The starting design was a 94-residue minibinder that rested mainly on its second helix. Its target was a polymerase nucleotidyl transferase domain-containing protein from Candidatus Uhrbacteria, possibly a single domain of the full protein. All structures here were modeled rather than measured, so every binding effect is a prediction.

Target sequence: MTRALLEQVRNLQIPLGSYVLFGSAPMGVRGMREIKGVDIVVIPEVFEDFKKKPDWVFEIKPNGSECLRQGSLEMFHGWWPGEWDVAKLIAEADLLEGLPFVRLEEVKRWKQMRNSDKDKVDLQLIASYQGL

Starting binder: LIEELEEIVDQYERSIRKGGKKRSSFRLRESVLEFAKVQIEKYMRRLKDNLEDEENRELYEEYKRLLEKLERLEELDEELEEEFEEEEEEEEDD

Co-folded model of the target and the binder:
Amino acid sequence: MTRALLEQVRNLQIPLGSYVLFGSAPMGVRGMREIKGVDIVVIPEVFEDFKKKPDWVFEIKPNGSECLRQGSLEMFHGWWPGEWDVAKLIAEADLLEGLPFVRLEEVKRWKQMRNSDKDKVDLQLIASYQGL
Amino acid sequence: LIEELEEIVDQYERSIRKGGKKRSSFRLRESVLEFAKVQIEKYMRRLKDNLEDEENRELYEEYKRLLEKLERLEELDEELEEEFEEEEEEEEDD
């Protein structure tokens, strides 16, 4: 599941340096849990390119965020809640298995800020992974 | 990992040679460049703590040469961007 989803992202051949994997994917690649989808955060130029593709469906999420969807893959040109510098997230990404992932500390900060029931479980998994 | 970063630098070089002279093309290349710089510098900093190890010292020098190549490519692309900006301004004035 996780490996197959990451392979789908790899097959998109988005230029390294123009995107980063956020959401739960940084946990999934580290084996903390299985993931059901991948959130791809891209520079605006990539978003506009993919928006032209017939197999990517444009959606506006309930929170107003623009999204492109292809099955279990979702693409964004920003992140929520809080203020996120996409360029910095991309530049400082952890390069793992040839894919760029948002640093785990940023994932922690995001989940602490959002603080849903699911986020609280995920924060426990991250703490366990770090031996805390 | 050096091999992955070498490929990123090669990708950047290829994009300079084939990329259009459009604002979106320069913005894409700028993002790739910044990523490559940050990644190379990150691994150099990690190696710098243990340069007494010959293997680490050799790898540090490989990253250093790669960074120098990237910086030369950056200068080339900056010249192309300056030319583009001058051309765009002239067209808008006409």

At the center, the binder's Phe35 packed against the target's Leu16, Gly17, Ile90 and Ala91. To one side, the binder's Val32 rested on the target's Gly17, Ser31 hydrogen-bonded to that glycine's backbone, Ser31 and Leu28 met the target's Ile43, and Arg27 lay against its Glu45. To the other, the binder's Val38 covered the target's Ala91 and Glu92, Gln39 hydrogen-bonded to the backbone of Ala91 and Ala93, and Lys42 to that of Ala93. Outside this helix, the binder's Leu1 and Ile8 touched the target's Leu95 and Leu16, respectively.

Each mutant was built on the best design so far, called the parent, and compared with it.

## Mutant 1: positions 8 and 35

Valine in place of Ile8, with tyrosine in place of Phe35, was predicted to bind more loosely than the parent. Val8 still met the target's Leu16, and Tyr35 kept the phenylalanine's partners, but the binder's Val38 lost the target's Glu92. The added hydroxyl may have suited this largely nonpolar patch poorly, though the pair alone could not settle which mutation was responsible.

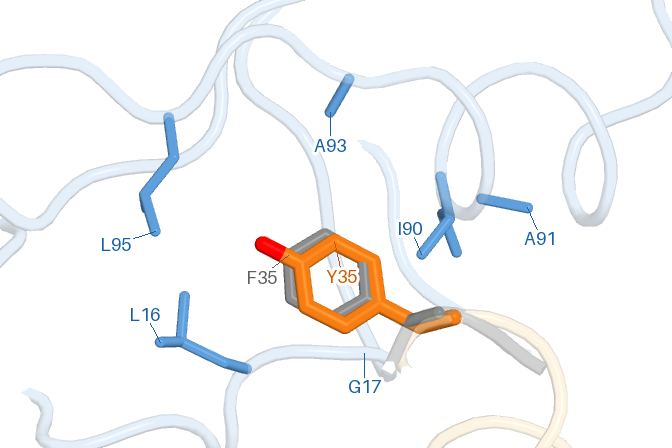
Tyrosine in place of Phe35 near the target's Leu16, Gly17, Ile90 and Ala91, with the old side chain gray, the new one orange and target residues blue. These views use one predicted model apiece and draw its polar contacts as dashes; the discussion ignores those that don't recur across predictions.

## Mutant 2: positions 8 and 39

With valine in place of Ile8 and glutamate in place of Gln39, predicted engagement faded. Val8 again packed on the target's Leu16. Glu39, however, lost the backbone hydrogen bonds to the target's Ala91 and Ala93 and only grazed that region. A carboxylate cannot donate to backbone carbonyls as an amide can, which may explain the loss.

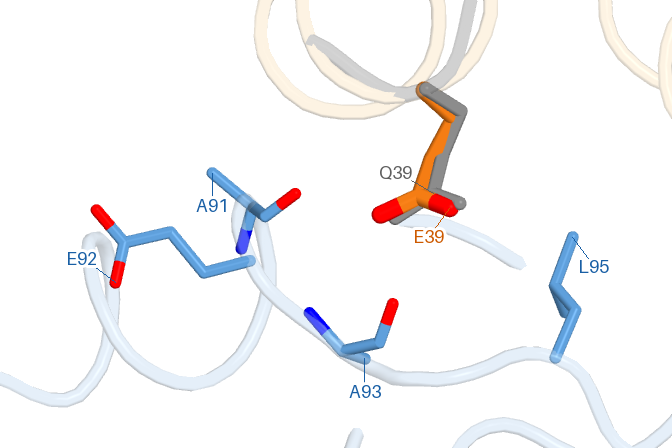
Glutamate in place of Gln39 beside the target's Ala91, Glu92, Ala93 and Leu95.

## Mutant 3: position 35

Taken on its own, leucine in place of Phe35 appeared to disfavor modeled binding strongly. The mutant had no reliable placement on the target. Leucine is hydrophobic too, but presumably could not replace the broad, flat ring spanning the target's Leu16, Gly17, Ile90 and Ala91.

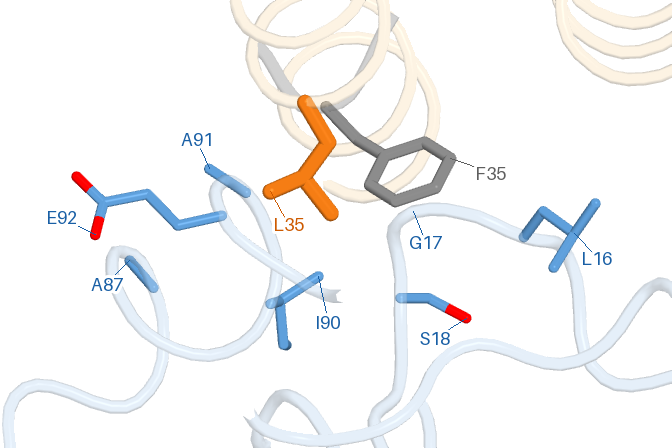
Leucine in place of Phe35, overlaid on the parent's pose near the target's Leu16, Gly17, Ile90 and Ala91.

## Mutant 4: position 39

Serine in place of Gln39 was predicted to hinder complex formation severely, leaving the binder's position uncertain. Serine can form hydrogen bonds, but it was probably too short to reach the backbone of the target's Ala91 and Ala93.

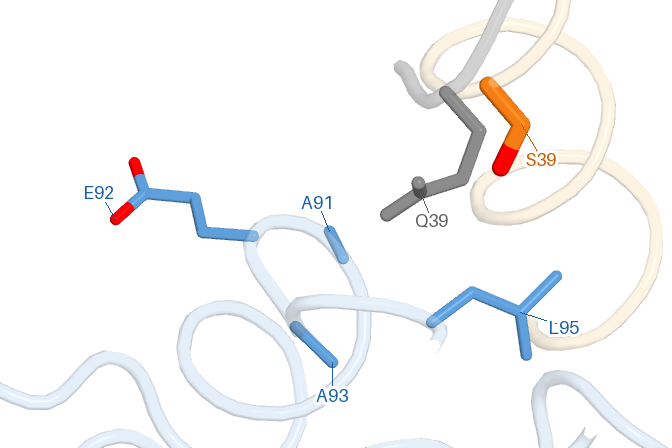
Serine in place of Gln39 with the target's Ala91, Glu92, Ala93 and Leu95.

## Mutant 5: positions 31 and 35

Alanine in place of Ser31 and proline in place of Phe35 brought a large predicted impairment, and no dependable pose emerged. Alanine lacks the hydroxyl for hydrogen bonding to the target's Gly17, while proline removes the central ring and tends to kink a helix. Either could have been enough.

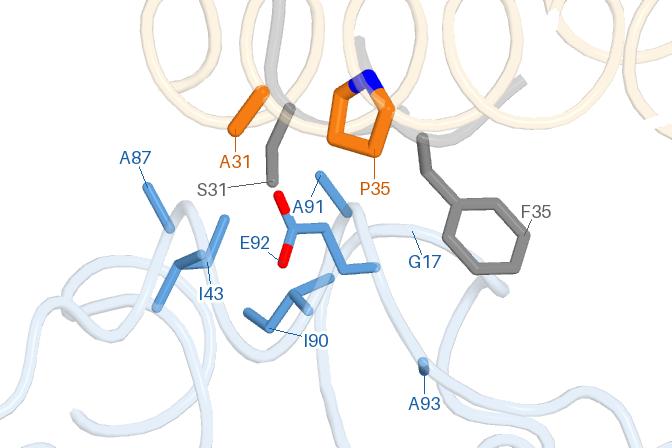
Alanine in place of Ser31 and proline in place of Phe35, overlaid on the parent's pose near the target's Gly17, Ile43, Ile90 and Ala91.

## Mutant 6: position 35

Threonine in place of Phe35 gave a probably looser complex in the model. The small side chain kept the target's Gly17 and Ala91 but lost Leu16 and Ile90. The binder's Glu4, Gln11 and Gln39 gained packing on the target's Gly98, Pro15 and Leu95, respectively, apparently without making up for the ring. The contacts did not explain why threonine fared less badly than leucine.

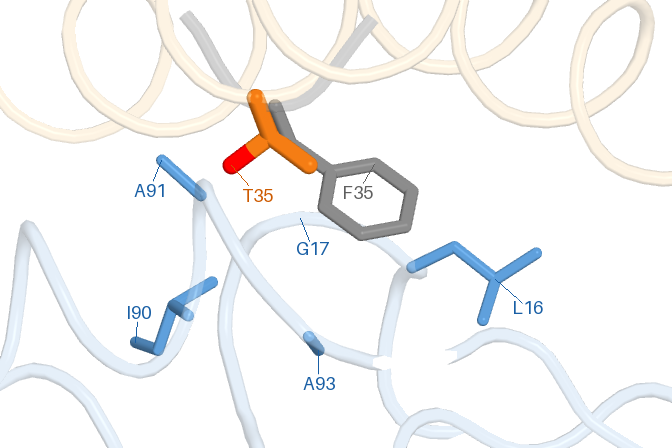
Threonine in place of Phe35 among the target's Leu16, Gly17, Ile90 and Ala91.

## Mutant 7: positions 5, 35 and 38

With isoleucine in place of each of Leu5, Phe35 and Val38, computed engagement fell sharply, and the binder could not be placed with confidence. Leu5 had only brushed the target's Leu95, whereas Phe35 and Val38 had both packed on its Ala91. Losing the ring was a plausible cause, though the mutations were not separated.

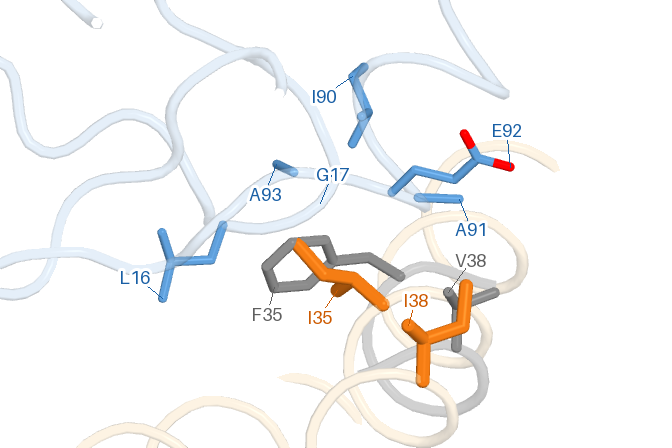
Isoleucine in place of Phe35 and Val38 near the target's Leu16, Ile90, Ala91 and Glu92.

## Mutant 8: positions 4, 35 and 39

Together, lysine in place of Glu4, methionine in place of Phe35 and asparagine in place of Gln39 appeared highly unfavorable to predicted binding. No trustworthy pose was found. Glu4 had been marginal, skimming the target's Leu95 and Gly98. The likelier problems were the swap of a rigid ring for a flexible chain and the shorter reach of the amide toward the target's backbone.

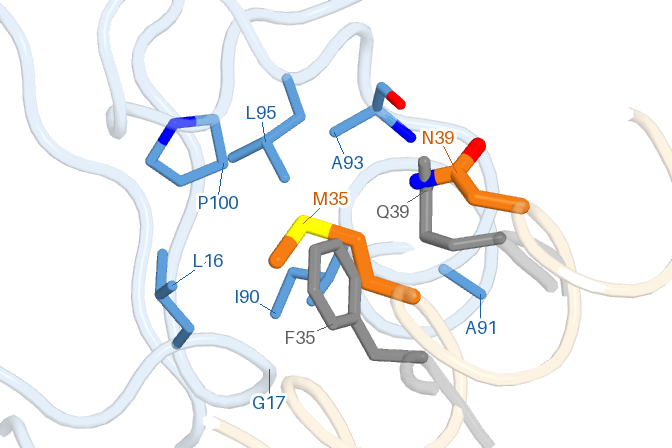
Methionine in place of Phe35 and asparagine in place of Gln39, overlaid on the parent's pose near the target's Leu16, Ile90, Ala91 and Ala93.

## Mutant 9: positions 4, 28 and 34

Valine in place of Glu4, threonine in place of Leu28 and lysine in place of Glu34 were jointly predicted to disfavor complex formation. Val4 grazed the target's Leu16 instead of Leu95 and Gly98, Thr28 still met Ile43, and Lys34 packed on Ala91 where glutamate had scarcely reached. Threonine may have covered Ile43 less well than leucine, but the contacts showed no clear cause.

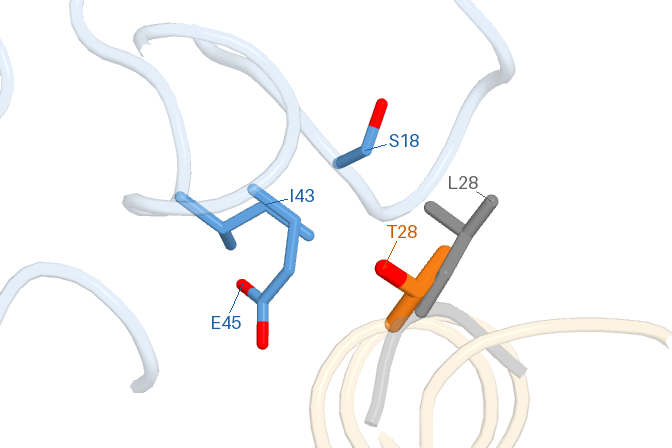
Threonine in place of Leu28 beside the target's Ser18, Ile43 and Glu45.

## Mutant 10: positions 24 and 31

Glycine in place of Ser24 and methionine in place of Ser31 amounted to a severe predicted impairment, with no well-defined pose. Ser24 had made only glancing contact with the target's Glu45, though glycine could have loosened the helix. Methionine could not reproduce Ser31's hydrogen bond to the target's Gly17 and may have been too bulky beside its Ile43.

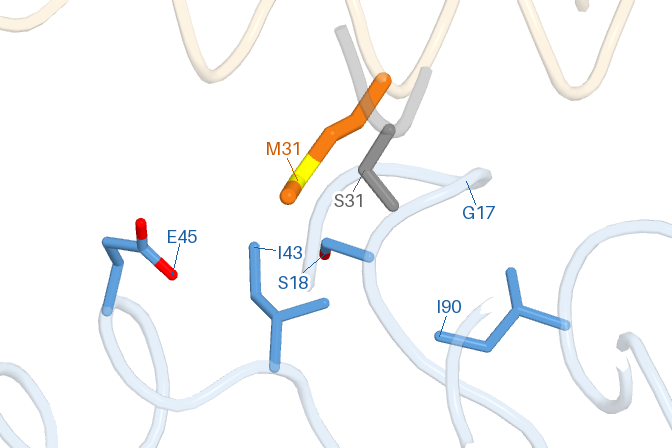
Methionine in place of Ser31 near the target's Gly17, Ser18 and Ile43.

## Mutant 11: position 27

Leucine in place of Arg27 was expected to bind more loosely than the parent. Arginine had packed against the target's Glu45, which leucine hardly reached. The binder's Ser25 gained a hydrogen bond to that glutamate, but this apparently did not offset putting a nonpolar side chain beside an acid.

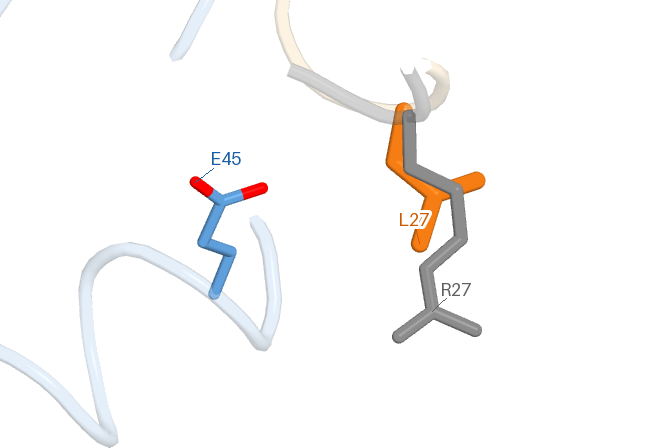
Leucine in place of Arg27 opposite the target's Glu45.

## Mutant 12: position 27

With tyrosine in place of Arg27, modeled engagement dropped steeply. Tyr27 still packed on the target's Glu45, so the contacts did not account for the size of the drop. A bulky, mostly nonpolar ring may have been a poor neighbor for the carboxylate.

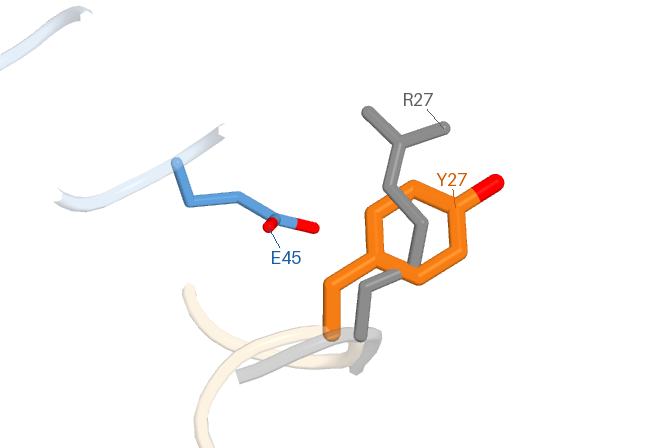
Tyrosine in place of Arg27 opposite the target's Glu45.

## Mutant 13: position 35

By itself, glutamine in place of Phe35 appeared to weaken predicted binding greatly, and the pose became uncertain. A flexible, polar side chain was probably a poor substitute for the ring between the target's Leu16 and Ile90.

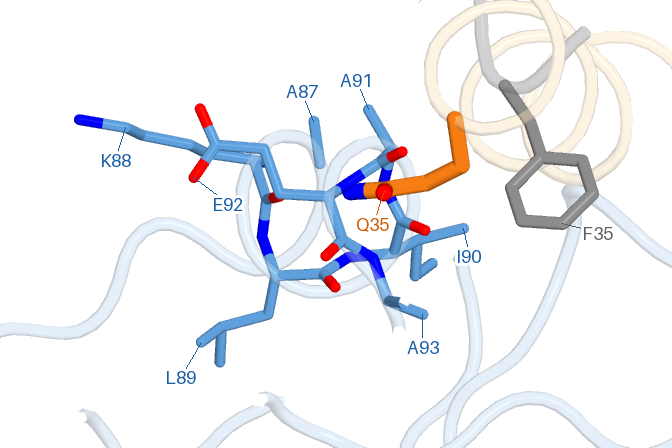
Glutamine in place of Phe35, overlaid on the parent's pose near the target's Ala87, Ile90, Ala91 and Glu92.

## Mutant 14: position 8

Valine in place of Ile8 was predicted to favor complex formation, and this mutant became the parent. Both side chains packed on the target's Leu16, so the contacts left the gain unexplained, although the smaller one may have fitted more easily. The result also pointed to Tyr35 and Glu39 as the liabilities in the first two mutants, which had shared Val8.

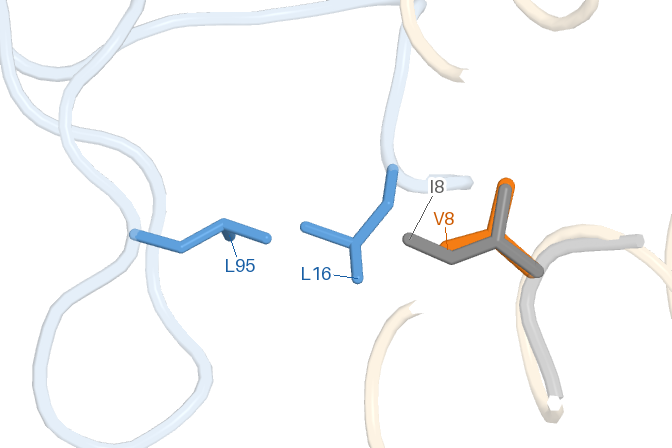
Valine in place of Ile8 beside the target's Leu16 and Leu95.

## Mutant 15: positions 33 and 34

Glycine in place of Leu33 and arginine in place of Glu34 made a probable improvement in computed binding, and both were carried forward with Val8. Position 33 had no lasting target contact before or after. Arg34 packed on the target's Ala87 and Ala91, where glutamate had only brushed Ala91. Its longer reach may have helped, but it was never tested alone, and Lys34 had also reached Ala91 in a mutant that fared worse.

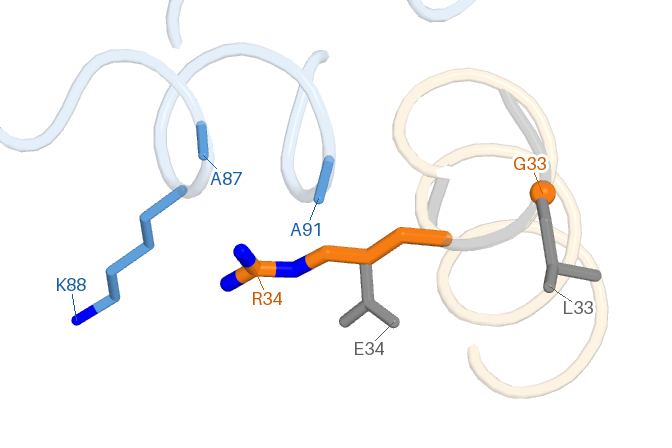
Arginine in place of Glu34 and glycine in place of Leu33, with the target's Ala87, Lys88 and Ala91.

## Mutant 16: positions 28 and 35

Alanine in place of Leu28, with tyrosine in place of Phe35, was predicted to be much looser than the parent. Ala28 left the target's Ile43 for Glu45, and the binder's Arg27 lost its packing on that glutamate. Tyr35 kept the central contacts but not the one with the target's Leu95 that Phe35 made in this parent. Both mutations may have contributed.

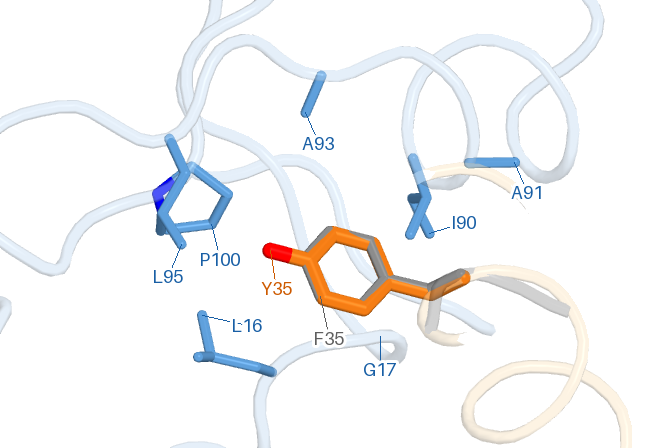
Tyrosine in place of Phe35 among the target's Leu16, Gly17, Ile90, Ala91 and Leu95.

## Mutant 17: positions 1, 16 and 27

With glutamine in place of Leu1, valine in place of the binder's Ile16 and asparagine in place of Arg27, predicted engagement strengthened, and all three passed into the new parent. Positions 1 and 16 had no steady target contact in either design. Asn27 kept the packing on the target's Glu45 and added a hydrogen bond to it. A compact polar donor would plausibly suit that acid better than leucine or tyrosine had, though its share of the gain was not isolated.

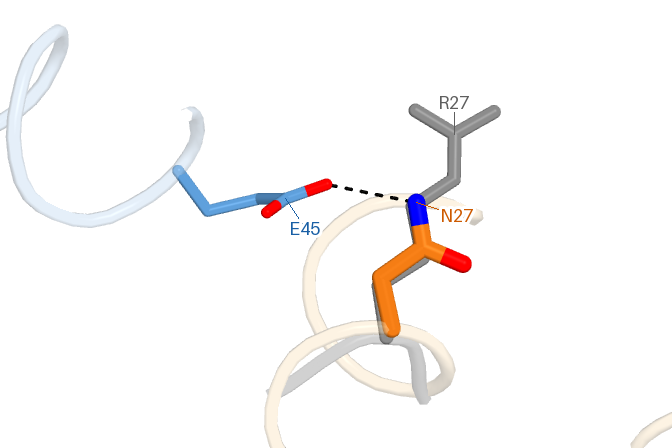
Asparagine in place of Arg27 opposite the target's Glu45.

## Mutant 18: positions 75 and 93

Alanine in place of Glu75 and leucine in place of Asp93 appeared roughly neutral for modeled binding, and the parent was retained. Both sat in the binder's third helix and made no sustained contact with the target before or after, which probably explained the lack of effect.

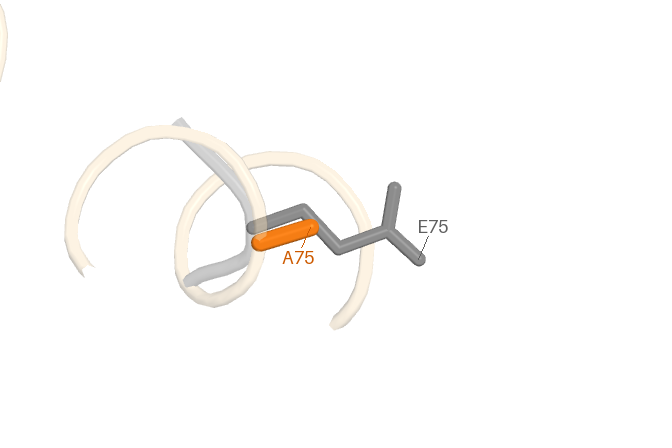
Alanine in place of Glu75, with no target residue near enough to be drawn.

## Mutant 19: position 32

Isoleucine in place of Val32 was predicted to leave complex formation essentially unaffected, so it was not kept. Both side chains packed on the target's Gly17, and the extra carbon found no new partner.

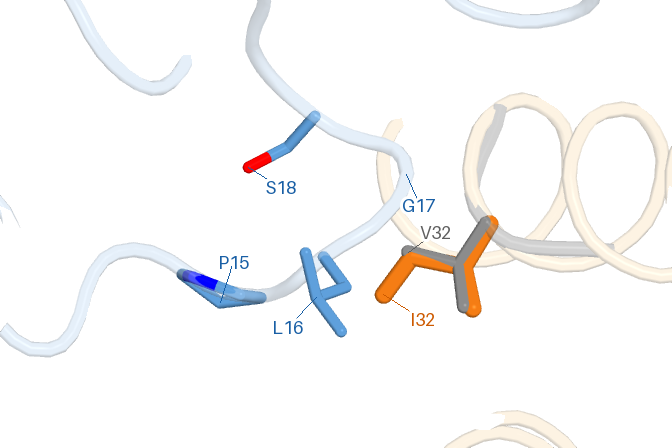
Isoleucine in place of Val32 beside the target's Pro15, Leu16, Gly17 and Ser18.

## The final design

Mutant 17 was the best overall, with a confidently modeled interface and far better predicted binding than the start. It carried Gln1, Val8, Val16, Asn27, Gly33 and Arg34.

Final binder: QIEELEEVVDQYERSVRKGGKKRSSFNLRESVGRFAKVQIEKYMRRLKDNLEDEENRELYEEYKRLLEKLERLEELDEELEEEFEEEEEEEEDD

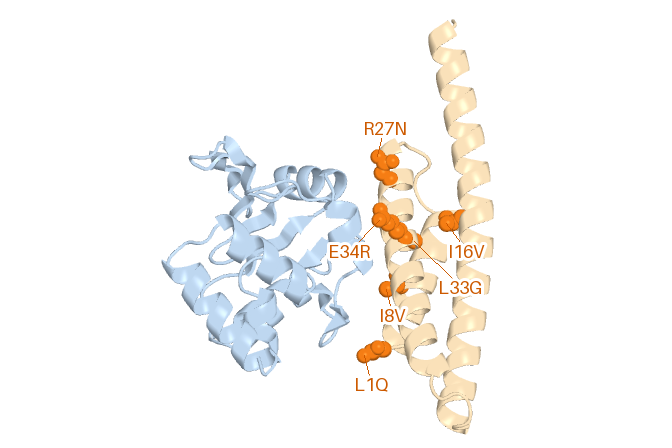
The final complex, with the target pale blue, the binder pale orange and the side chains that differ from the start shown as orange spheres.

## What the target wants

The predictions favored a helix centered on phenylalanine at binder position 35, spanning the target's Leu16, Gly17, Ile90 and Ala91. Every mutant that replaced it fared worse, even with tyrosine. They also favored glutamine at 39, with the length and amide to hydrogen-bond to the backbone of the target's Ala91 and Ala93. Serine at 31, bonded to the backbone of the target's Gly17, and leucine at 28, on its Ile43, looked worth keeping, although both were changed only alongside other mutations.

Around that core, the models preferred valine to isoleucine at binder position 8 and accepted either at 32. The best design placed asparagine at 27 against the target's Glu45 and arginine at 34 on its Ala91, each introduced with other mutations. It also retained Val38 over the target's Ala91 and Glu92, Lys42 on the backbone of Ala93, and Glu4, which now packed on the target's Leu95 and hydrogen-bonded to the backbone of Gly98.

The predictions argued against replacing the ring at 35, shortening or acidifying position 39, and setting leucine or tyrosine at 27 against the target's Glu45.